The target was a GTP-dependent dephospho-CoA kinase from a Nitrososphaerota archaeon, or possibly one domain of it.

Target sequence: MEVKNLPEKYRDFLKRPFGELITSSKPSLQEINSIIKDPSYLITVGDASSENISELGIKSNIQIIDLMERRNKRTFPNLTWNEKRSINNPPGTLSTESIILLRDLIKQKIDSLIIVDGEEDLLALPSILFAPINAHVLYGQPNEGLVIVSITESLKVKVYDILSEMGFDKNILKY

The site combined strand residues, including Ser86 to Asn89 and Ile115 to Asp117, with loops carrying Leu67, Met68, Lys73 to Phe76, Pro90, Pro91 and Gly118. The binder was a nanobody of 113 residues, with three variable loops (CDR1 to CDR3) on a supporting framework.

Starting nanobody: EVQLVESGGGVVQPGGSLRLSCVASRIISSINAMAWYRQTPGNQRDWLATINSYGRTKYADSVKGRFTVSRDNAKNTVYLQMNSLRPEDTALYYCRDLWEDYWGQGTLVTVSS

The two are predicted to dock like this:
């Protein structure tokens, strides 16, 4: 399995949200709808963001979780997935396997649950890269709230550059 | 088929220690994320700790600093080291395979004053 580390210079850059931040401890449906006015495609990254969105009745096309968050519920929410997939993504890294899986699921519009053994937070990057224009990627910003990323071409270019500098082959990054 | 078997429960005095084990009785692939829960009569199972294949751990606030989860992948075993036990830690303790959503049958821990 080929994995890449995030260059140190991007650690501080990635601490800033890529999108609009809802600073509420528990985002409301109204707060989310003020940003996502015409939802078309939705990716949630992280156990808490995936559970919170599902509890509000909002369907994610892709949920990416690592099962490390406290889980009082016995079953996964929402049974509309077409696919349940598992991947290994070592902590502090991003694997080529994860990029290829996300690319293929997103391009084929296969609604999926992805369970990550390792850490899932860097999977926000390929999610942003491959999501359609005007899609939304939601992730938790530690101690700050929920980030809602509205996908634009300029953002995809930025994320492409980050992934390319991490050393991924441009053929797997083709979006 | 994988079965999870907990062991190491028993009776201990307050302030004492116990080490629980959870053994996967048959290998399907590798042990992925595993968690420990406990249950008192009339209540839901409470999550205590999770450990993944890479040794990443998380703990409930109620046990952080007193309980330690660890794993031995060669033995397909996950451990819960419980220190500074209190009467309120009396419960039936379960391990759970979070990937396939299997539960063990539980091992009883009694902390008697």
């Amino acid at each position: 399995m080929e994995v890449k580390n995030l260059p140190e210079k991007y650690r501080d850059f990635l601490k800033r949200p890529f999108g609009e931040l809802i600073t509420s401890s528990k985002p409301s449906l109204q707060e989310i709808n003020s940003i996502i006015k015409d939802p078309s495609y939705l990716i949630t990254v992280g156990d808490a963001s995936s559970e919170n969105i599902s509890e509000l009745g909002i369907k994610s096309n892709i949920q990416i979780i690592d099962l490390m968050e406290r889980r009082n519920k016995r079953t996964f929410p929402n049974l509309t997935w077409n696919e349940k997939r598992s991947i290994n993504n070592p902590p502090g890294t991003l694997s080529t396997e994860s990029i290829i899986l996300l690319r293929d699921l997103i391009k084929q519009k296969i609604d999926s649950l992805i369970i990550v053994d390792g850490e899932e937070d860097l999977l926000a990057l390929p999610s942003i890269l491959f999501a359609p224009i005007n899609a939304h990627v939601l992730y938790g910003q530690p101690n700050e709230g929920l980030v809602i990323v509205s996908i634009t071409e300029s953002l995809k270019v930025k994320v492409y550059d980050i992934l390319s500098e991490m050393g991924f082959d441009k053929n797997i990054l083709k979006y | 088929e994988v079965q999870l078997v907990e062991s190491g429960g028993g009776v201990v005095q307050p302030g004492g220690s116990l080490r629980l084990s959870c053994v996967a009785s048959r290998i399907i692939s590798s042990i992925n994320a595993m968690a420990w829960y406990r249950q008192t009569p009339g209540n839901q199972r409470d999550w205590l700790a999770t450990i993944n294949s890479y040794g990443r751990t998380k703990y409930a606030d109620s046990v952080k600093g007193r309980f330690t989860v660890s794993r031995d992948n060669a033995k397909n075993t996950v451990y819960l080291q419980m220190n500074s036990l209190r009467p309120e830690d009396t419960a039936l303790y379960y391990c759970r395979d979070l990937w396939e959503d299997y539960w063990g049958q539980g091992t009883l821990v009694t902390v008697s004053s």

All structures and outcomes here were computed, and none was confirmed by experiment. Each design made replacements in the parent, meaning the best nanobody up to that point, and was compared with it.

The first design changed tyrosine 54 to arginine in CDR2 and aspartate 101 to asparagine in CDR3. Neither old residue had assignable contacts, because the starting nanobody could not be placed reliably on the target. For this pair, predicted binding was lower. The placement stayed uncertain, so it offered no structural explanation.

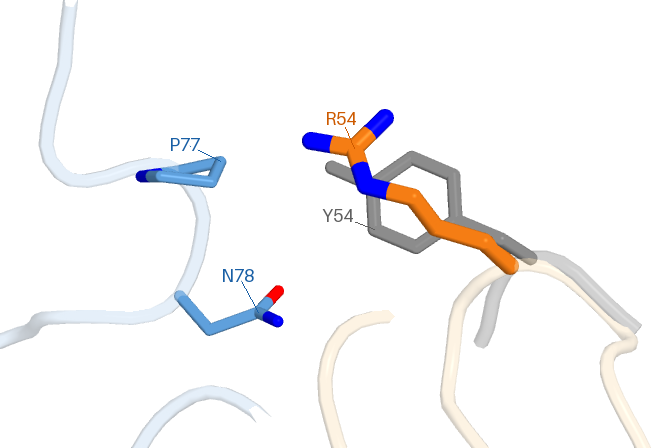
Tyrosine 54 to arginine, with the old binder laid onto the new pose, the old side chain in gray, the new one in orange and the target's Pro77 and Asn78 in blue. The close-ups each come from a single predicted structure, whose polar contacts are dashed; the text goes by what most predictions agree on, which may be fewer bonds.

The second design changed asparagine 32 to glycine in CDR1, again with no known contacts to start from. Versus the parent, it was predicted to bind about equally well. It found no dependable pose either, and the parent was kept.

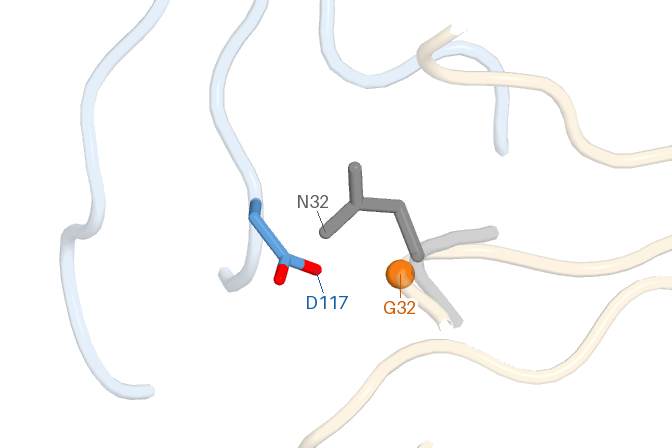
Asparagine 32 to glycine, with the target's Asp117.

Next came threonine 50 to proline in CDR2, where the threonine's partners were likewise unknown. In the prediction, this seemed to help binding. The nanobody now took a definite position, with Pro50 against the target's Met68. Proline's nonpolar ring suits a methionine neighbor, and its restricted backbone may also have steadied CDR2. This design became the parent.

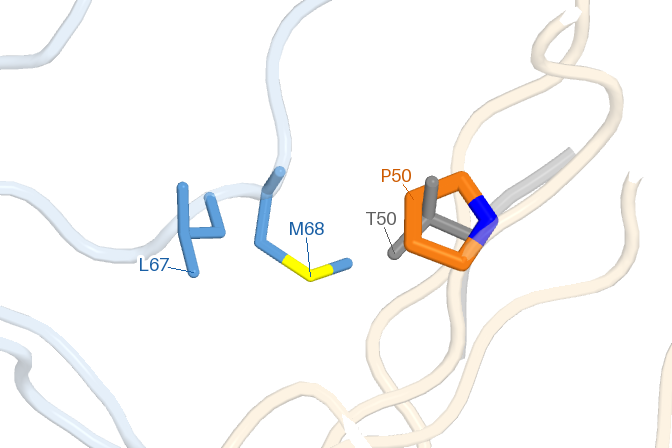
Threonine 50 to proline, with the target's Leu67 and Met68.

Two CDR1 replacements followed, asparagine 32 to glycine and alanine 33 to leucine. Asn32 had grazed the target's Asn88 and Asp117, while the backbone of Ala33 had hydrogen-bonded to that aspartate. What the pair did was boost predicted binding greatly. Gly32 only brushed Asp117, but Leu33 rested on the target's Leu67. Elsewhere, the binder's Tyr37 gained a hydrogen bond to the backbone of target Thr75, and its Trp99 stopped packing against Asn88. Burying leucine against leucine was a plausible source of the gain, though this design could not separate the replacements. Both were carried forward.

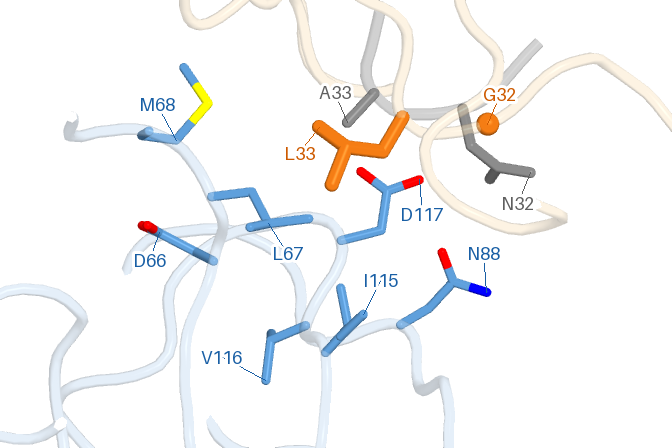
Asparagine 32 to glycine and alanine 33 to leucine, with target residues including Leu67, Asn88 and Asp117.

The next design changed tyrosine 54 to leucine. The tyrosine had lain across the target's Pro90, Pro91, Asp117 and Gly118. This variant's modelled affinity was far lower than the parent's, and it could no longer be placed with confidence. Aromatic rings stack well on prolines, so the tyrosine may have helped anchor the pose.

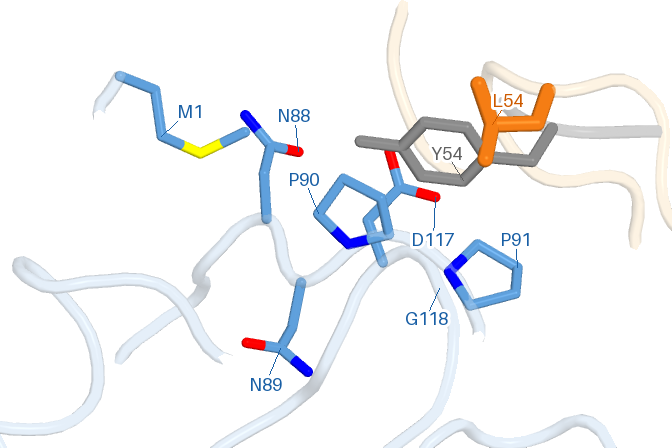
Tyrosine 54 to leucine, with target residues including Pro90, Pro91, Asp117 and Gly118.

Glycine 32 to histidine put a side chain on a residue that had only brushed the target's Asp117. For this replacement, predicted binding was higher. His32 made slight contact with the target's Asn88 and Asp117. The backbone of binder Trp99 gained a hydrogen bond to target Ser86, while binder Asp46 lost its salt bridge to target Lys73. The histidine's own contacts hardly explained the gain, which may have been indirect. This design became the parent.

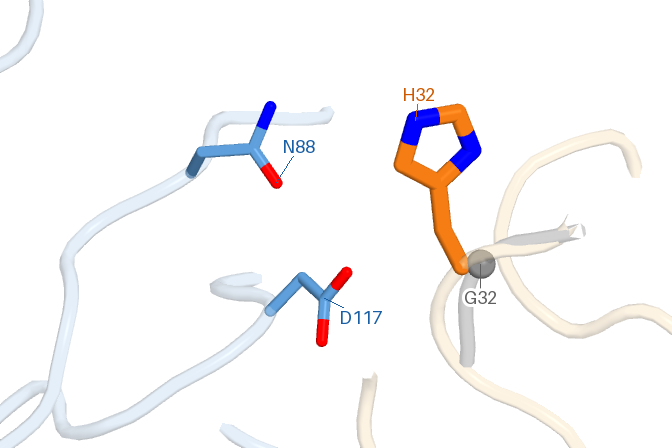
Glycine 32 to histidine, with the target's Asn88 and Asp117.

Leucine 33 to glycine was then paired with leucine 98 to isoleucine in CDR3. Both leucines had pressed against the target's Leu67. Versus the parent, the design was predicted to bind far worse. Ile98 still reached Leu67, but Gly33 held no stable contact. The nanobody shifted, its Tyr37 moving from the target's Thr75 to Arg71. Lost nonpolar packing at position 33 was a likely cause, although either replacement could have contributed.

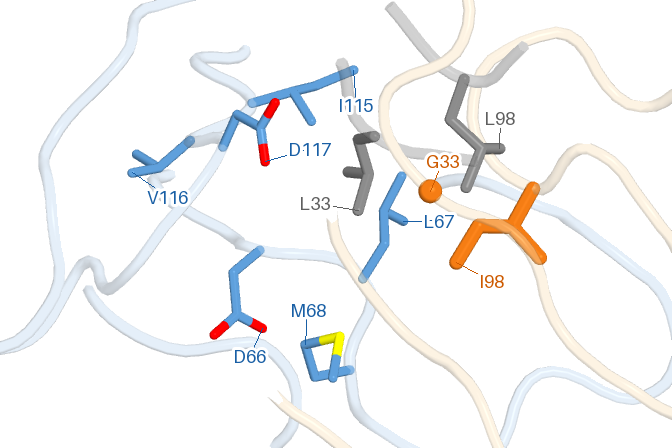
Leucine 33 to glycine and leucine 98 to isoleucine, with target residues including Leu67, Met68 and Ile115.

In CDR2, asparagine 52 to leucine was combined with tyrosine 54 to serine. Asn52 had hydrogen-bonded to the backbone of target Gly118, and Tyr54 had covered the neighboring proline patch. By the prediction, the pair seemed to hurt binding badly. Leu52 lay against the target's Met68 and Asp117, and Ser54 hydrogen-bonded to that aspartate, but the pose moved and binder Ser53 lost its own bonds to it. The new contacts apparently could not make up for the ring and the original polar network.

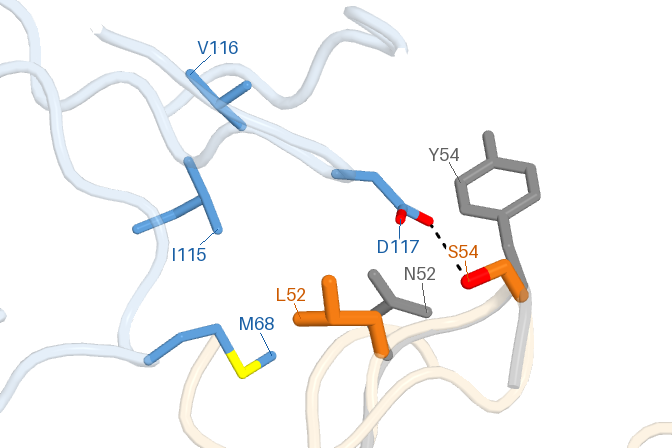
Asparagine 52 to leucine and tyrosine 54 to serine, with the old binder laid onto the new pose, beside the target's Met68 and Ile115 to Asp117.

Leucine 33 to glycine was also made alone, removing a side chain that had met the target's Leu67. What this did was sharply reduce computed binding. The glycine backbone hydrogen-bonded to target Asp117, but the binder's Tyr37 and Asp46 came away from the target's Thr75 and Lys73, respectively. With the replacement isolated, the loss pointed to Leu33 itself, whose packing probably also helped seat the framework.

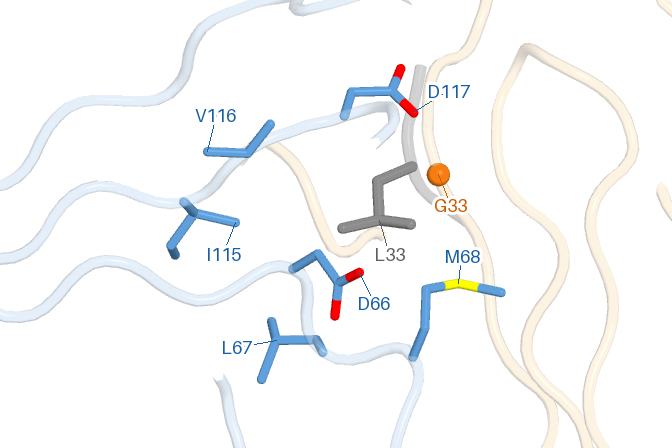
Leucine 33 to glycine, with target residues including Leu67 and Asp117.

Tyrosine 54 to leucine was tried on the parent carrying His32, where the ring still covered the target's Pro90, Pro91, Asp117 and Gly118. The variant's expected affinity was far below the parent's. Leu54 reached only Pro91, and a restored salt bridge from binder Asp46 to target Lys73 did not compensate. Hydrophobicity alone seemed insufficient at this position.

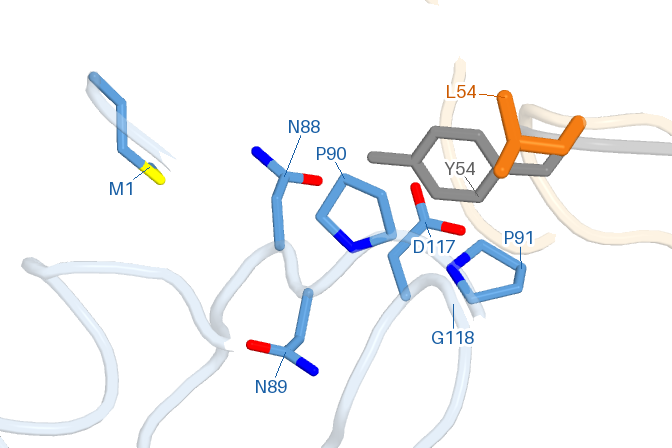
Tyrosine 54 to leucine, with the target's Asn88 to Pro91, Asp117 and Gly118.

Lysine 58 to aspartate reversed the charge of a CDR2 residue that had leaned on the target's Met68. For this replacement, predicted binding was about steady. Asp58 kept that contact, formed a salt bridge with target Lys73 and hydrogen-bonded to the target backbone at Glu69 and Arg70. However, binder Tyr37 let go of target Thr75, and binder Asp46 of Lys73. Gains and losses may have cancelled, a reminder that new polar contacts can carry a cost elsewhere. The parent was kept.

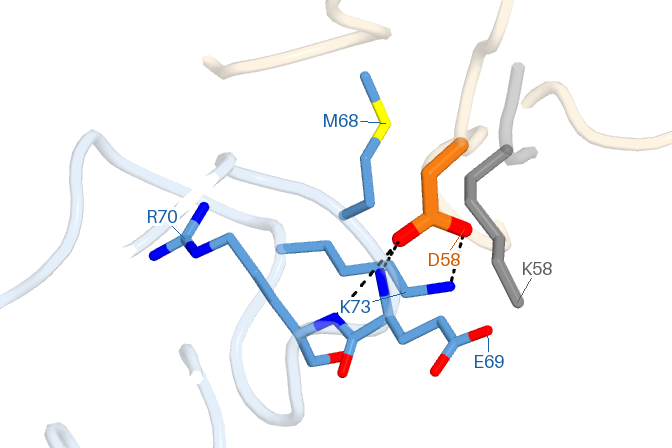
Lysine 58 to aspartate, with the target's Met68, Glu69, Arg70 and Lys73.

Tyrosine 54 to valine put a short, branched side chain in place of the ring on the target's proline patch. Versus the parent, it was modelled to bind worse. Val54 touched only the target's Pro91, presumably because it could not span the surface that tyrosine had covered.

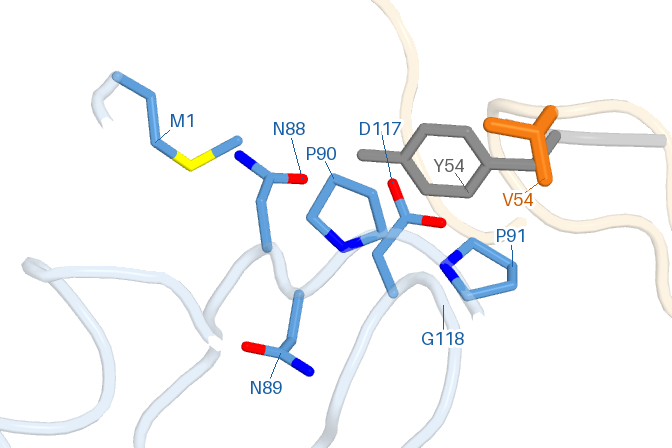
Tyrosine 54 to valine, with target residues including Pro90, Pro91 and Gly118.

Another design joined serine 53 to alanine with leucine 98 to isoleucine. Ser53 had hydrogen-bonded to the target's Asp117 through both backbone and side chain, and Leu98 had rested on target Leu67. The calculation suggested that the pair hurt binding. Ala53 kept only the backbone bond, Ile98 stayed on Leu67, and binder Trp99 lost its bond to target Ser86. A hydroxyl is a good partner for a carboxylate, so its removal was a reasonable suspect, but neither replacement was tested alone.

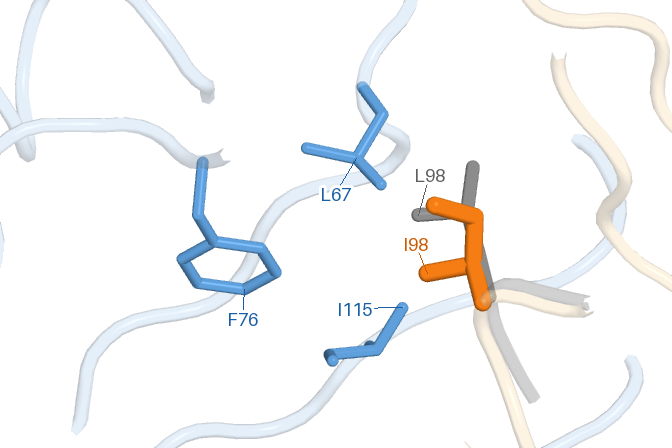
Leucine 98 to isoleucine, with the target's Leu67, Phe76 and Ile115.

Arginine 96 to tyrosine altered a CDR3 residue that had hydrogen-bonded to the backbone of target Thr75. Its effect was to reduce predicted binding. Tyr96 found no lasting partner, and the bond from binder Trp99 to target Ser86 disappeared. Arginine's long, flexible hydrogen-bond donor probably reached a backbone carbonyl that the rigid ring could not.

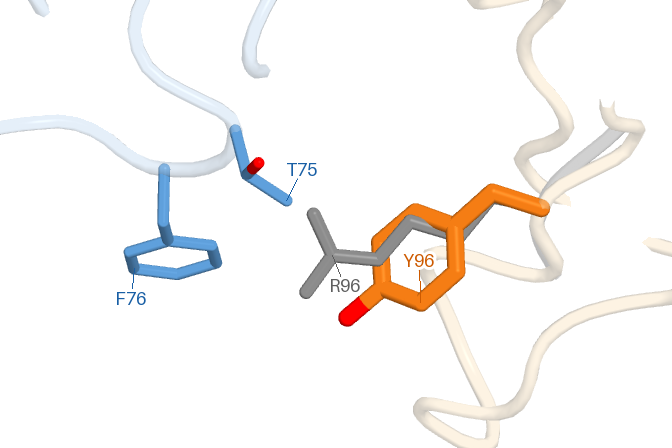
Arginine 96 to tyrosine, with the target's Thr75 and Phe76.

Threonine 57 to valine and lysine 58 to tyrosine came together in CDR2. Thr57 had skimmed the target's Met68, and Lys58 had packed against it. This variant's computed affinity was lower than the parent's. Val57 remained marginal, while Tyr58 spread over the target's Met68, Glu69 and Lys73, and binder Asp61 gained a salt bridge to that lysine. As with aspartate at 58, the binder's Tyr37 and Asp46 lost their contacts, and here the exchange appeared less favorable, although the valine might have shared the blame.

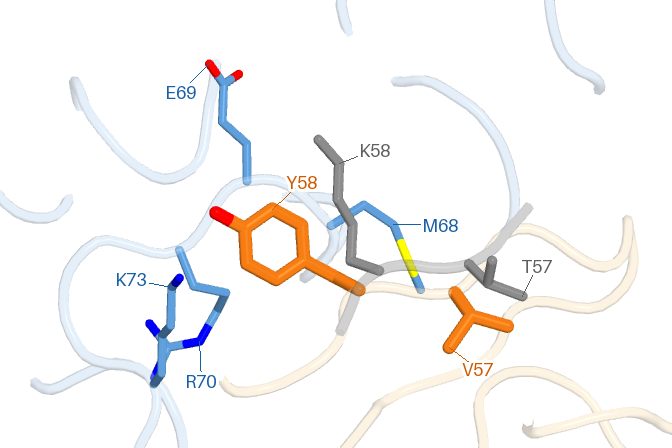
Threonine 57 to valine and lysine 58 to tyrosine, with the target's Met68, Glu69, Arg70 and Lys73.

Arginine 96 to phenylalanine placed a nonpolar ring where the arginine had bonded to the backbone of target Thr75. In the model, this seemed to hurt binding severely. Phe96 made no consistent contact, and binder Tyr54 slipped off target Asp117, although binder Asp101 gained a salt bridge to target Lys84. Both aromatic replacements thus gave up the arginine's hydrogen bond, the likely common cost.

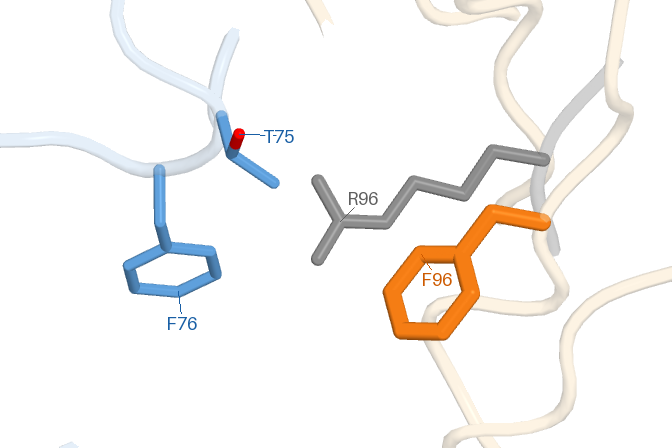
Arginine 96 to phenylalanine, with the target's Thr75 and Phe76.

Tyrosine 54 to glycine removed the whole side chain that had covered the target's prolines, Asp117 and Gly118. For this replacement, expected binding was lower. Gly54 had no persistent contact, while binder Asp101 again paired with target Lys84. Loss of the ring fitted every result at this position, but the contacts did not explain why glycine and valine cost less than leucine.

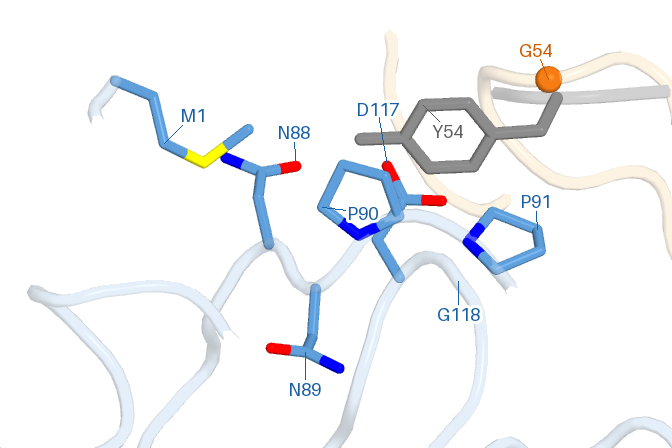
Tyrosine 54 to glycine, with target residues including Pro90, Pro91, Asp117 and Gly118.

Tryptophan 99 to histidine changed a CDR3 residue that had lain along the target's Ser86, Ile87, Asn88 and Asp117, with its backbone hydrogen-bonded to Ser86. Versus the parent, the design was predicted to bind worse. His99 kept the bond and the packing on Ser86 and Ile87, but no longer reached Asn88 or Asp117. The smaller ring probably covered too little of the strands, even with binder Asp101 bridging to target Lys84.

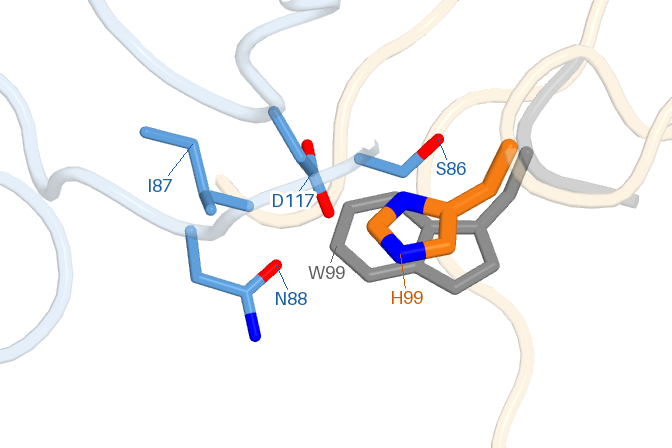
Tryptophan 99 to histidine, with the target's Ser86, Ile87, Asn88 and Asp117.

The best design overall was therefore the one that introduced His32. It differed from the start by asparagine 32 to histidine, alanine 33 to leucine and threonine 50 to proline. Its interface was modelled with confidence, and its predicted binding was far better than that of the starting nanobody.

Final nanobody: EVQLVESGGGVVQPGGSLRLSCVASRIISSIHLMAWYRQTPGNQRDWLAPINSYGRTKYADSVKGRFTVSRDNAKNTVYLQMNSLRPEDTALYYCRDLWEDYWGQGTLVTVSS

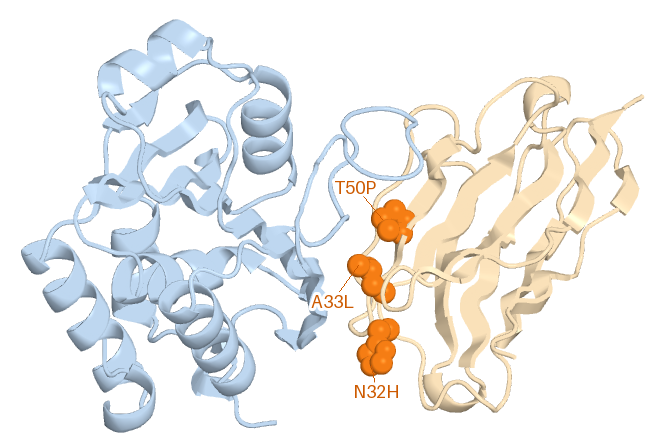
The whole final complex, with the target in pale blue, the binder in pale orange and the side chains that differ from the start as orange spheres.

The predictions favored a binder that covered the target's Leu67 and Met68 with nonpolar side chains, here Leu33, Leu98 and Pro50. They favored broad aromatic rings, with Tyr54 over the target's Pro90 and Pro91 and Trp99 along its Ser86 to Asn88. The preferred polar contacts ran from binder Arg96 and Tyr37 to the backbone of target Thr75 and, on the weaker evidence of paired replacements, from binder Asn52 and Ser53 to target Gly118 and Asp117. Histidine did better than glycine at binder position 32, and position 58 accepted either lysine or aspartate. The changes to avoid, by these predictions, were stripping the side chain from 33, giving up the ring at 54, shrinking the ring at 99 and putting an aromatic residue at 96. Extra contacts brought no predicted gain when they came at the expense of the framework's hold on the target's Lys73 and Thr75.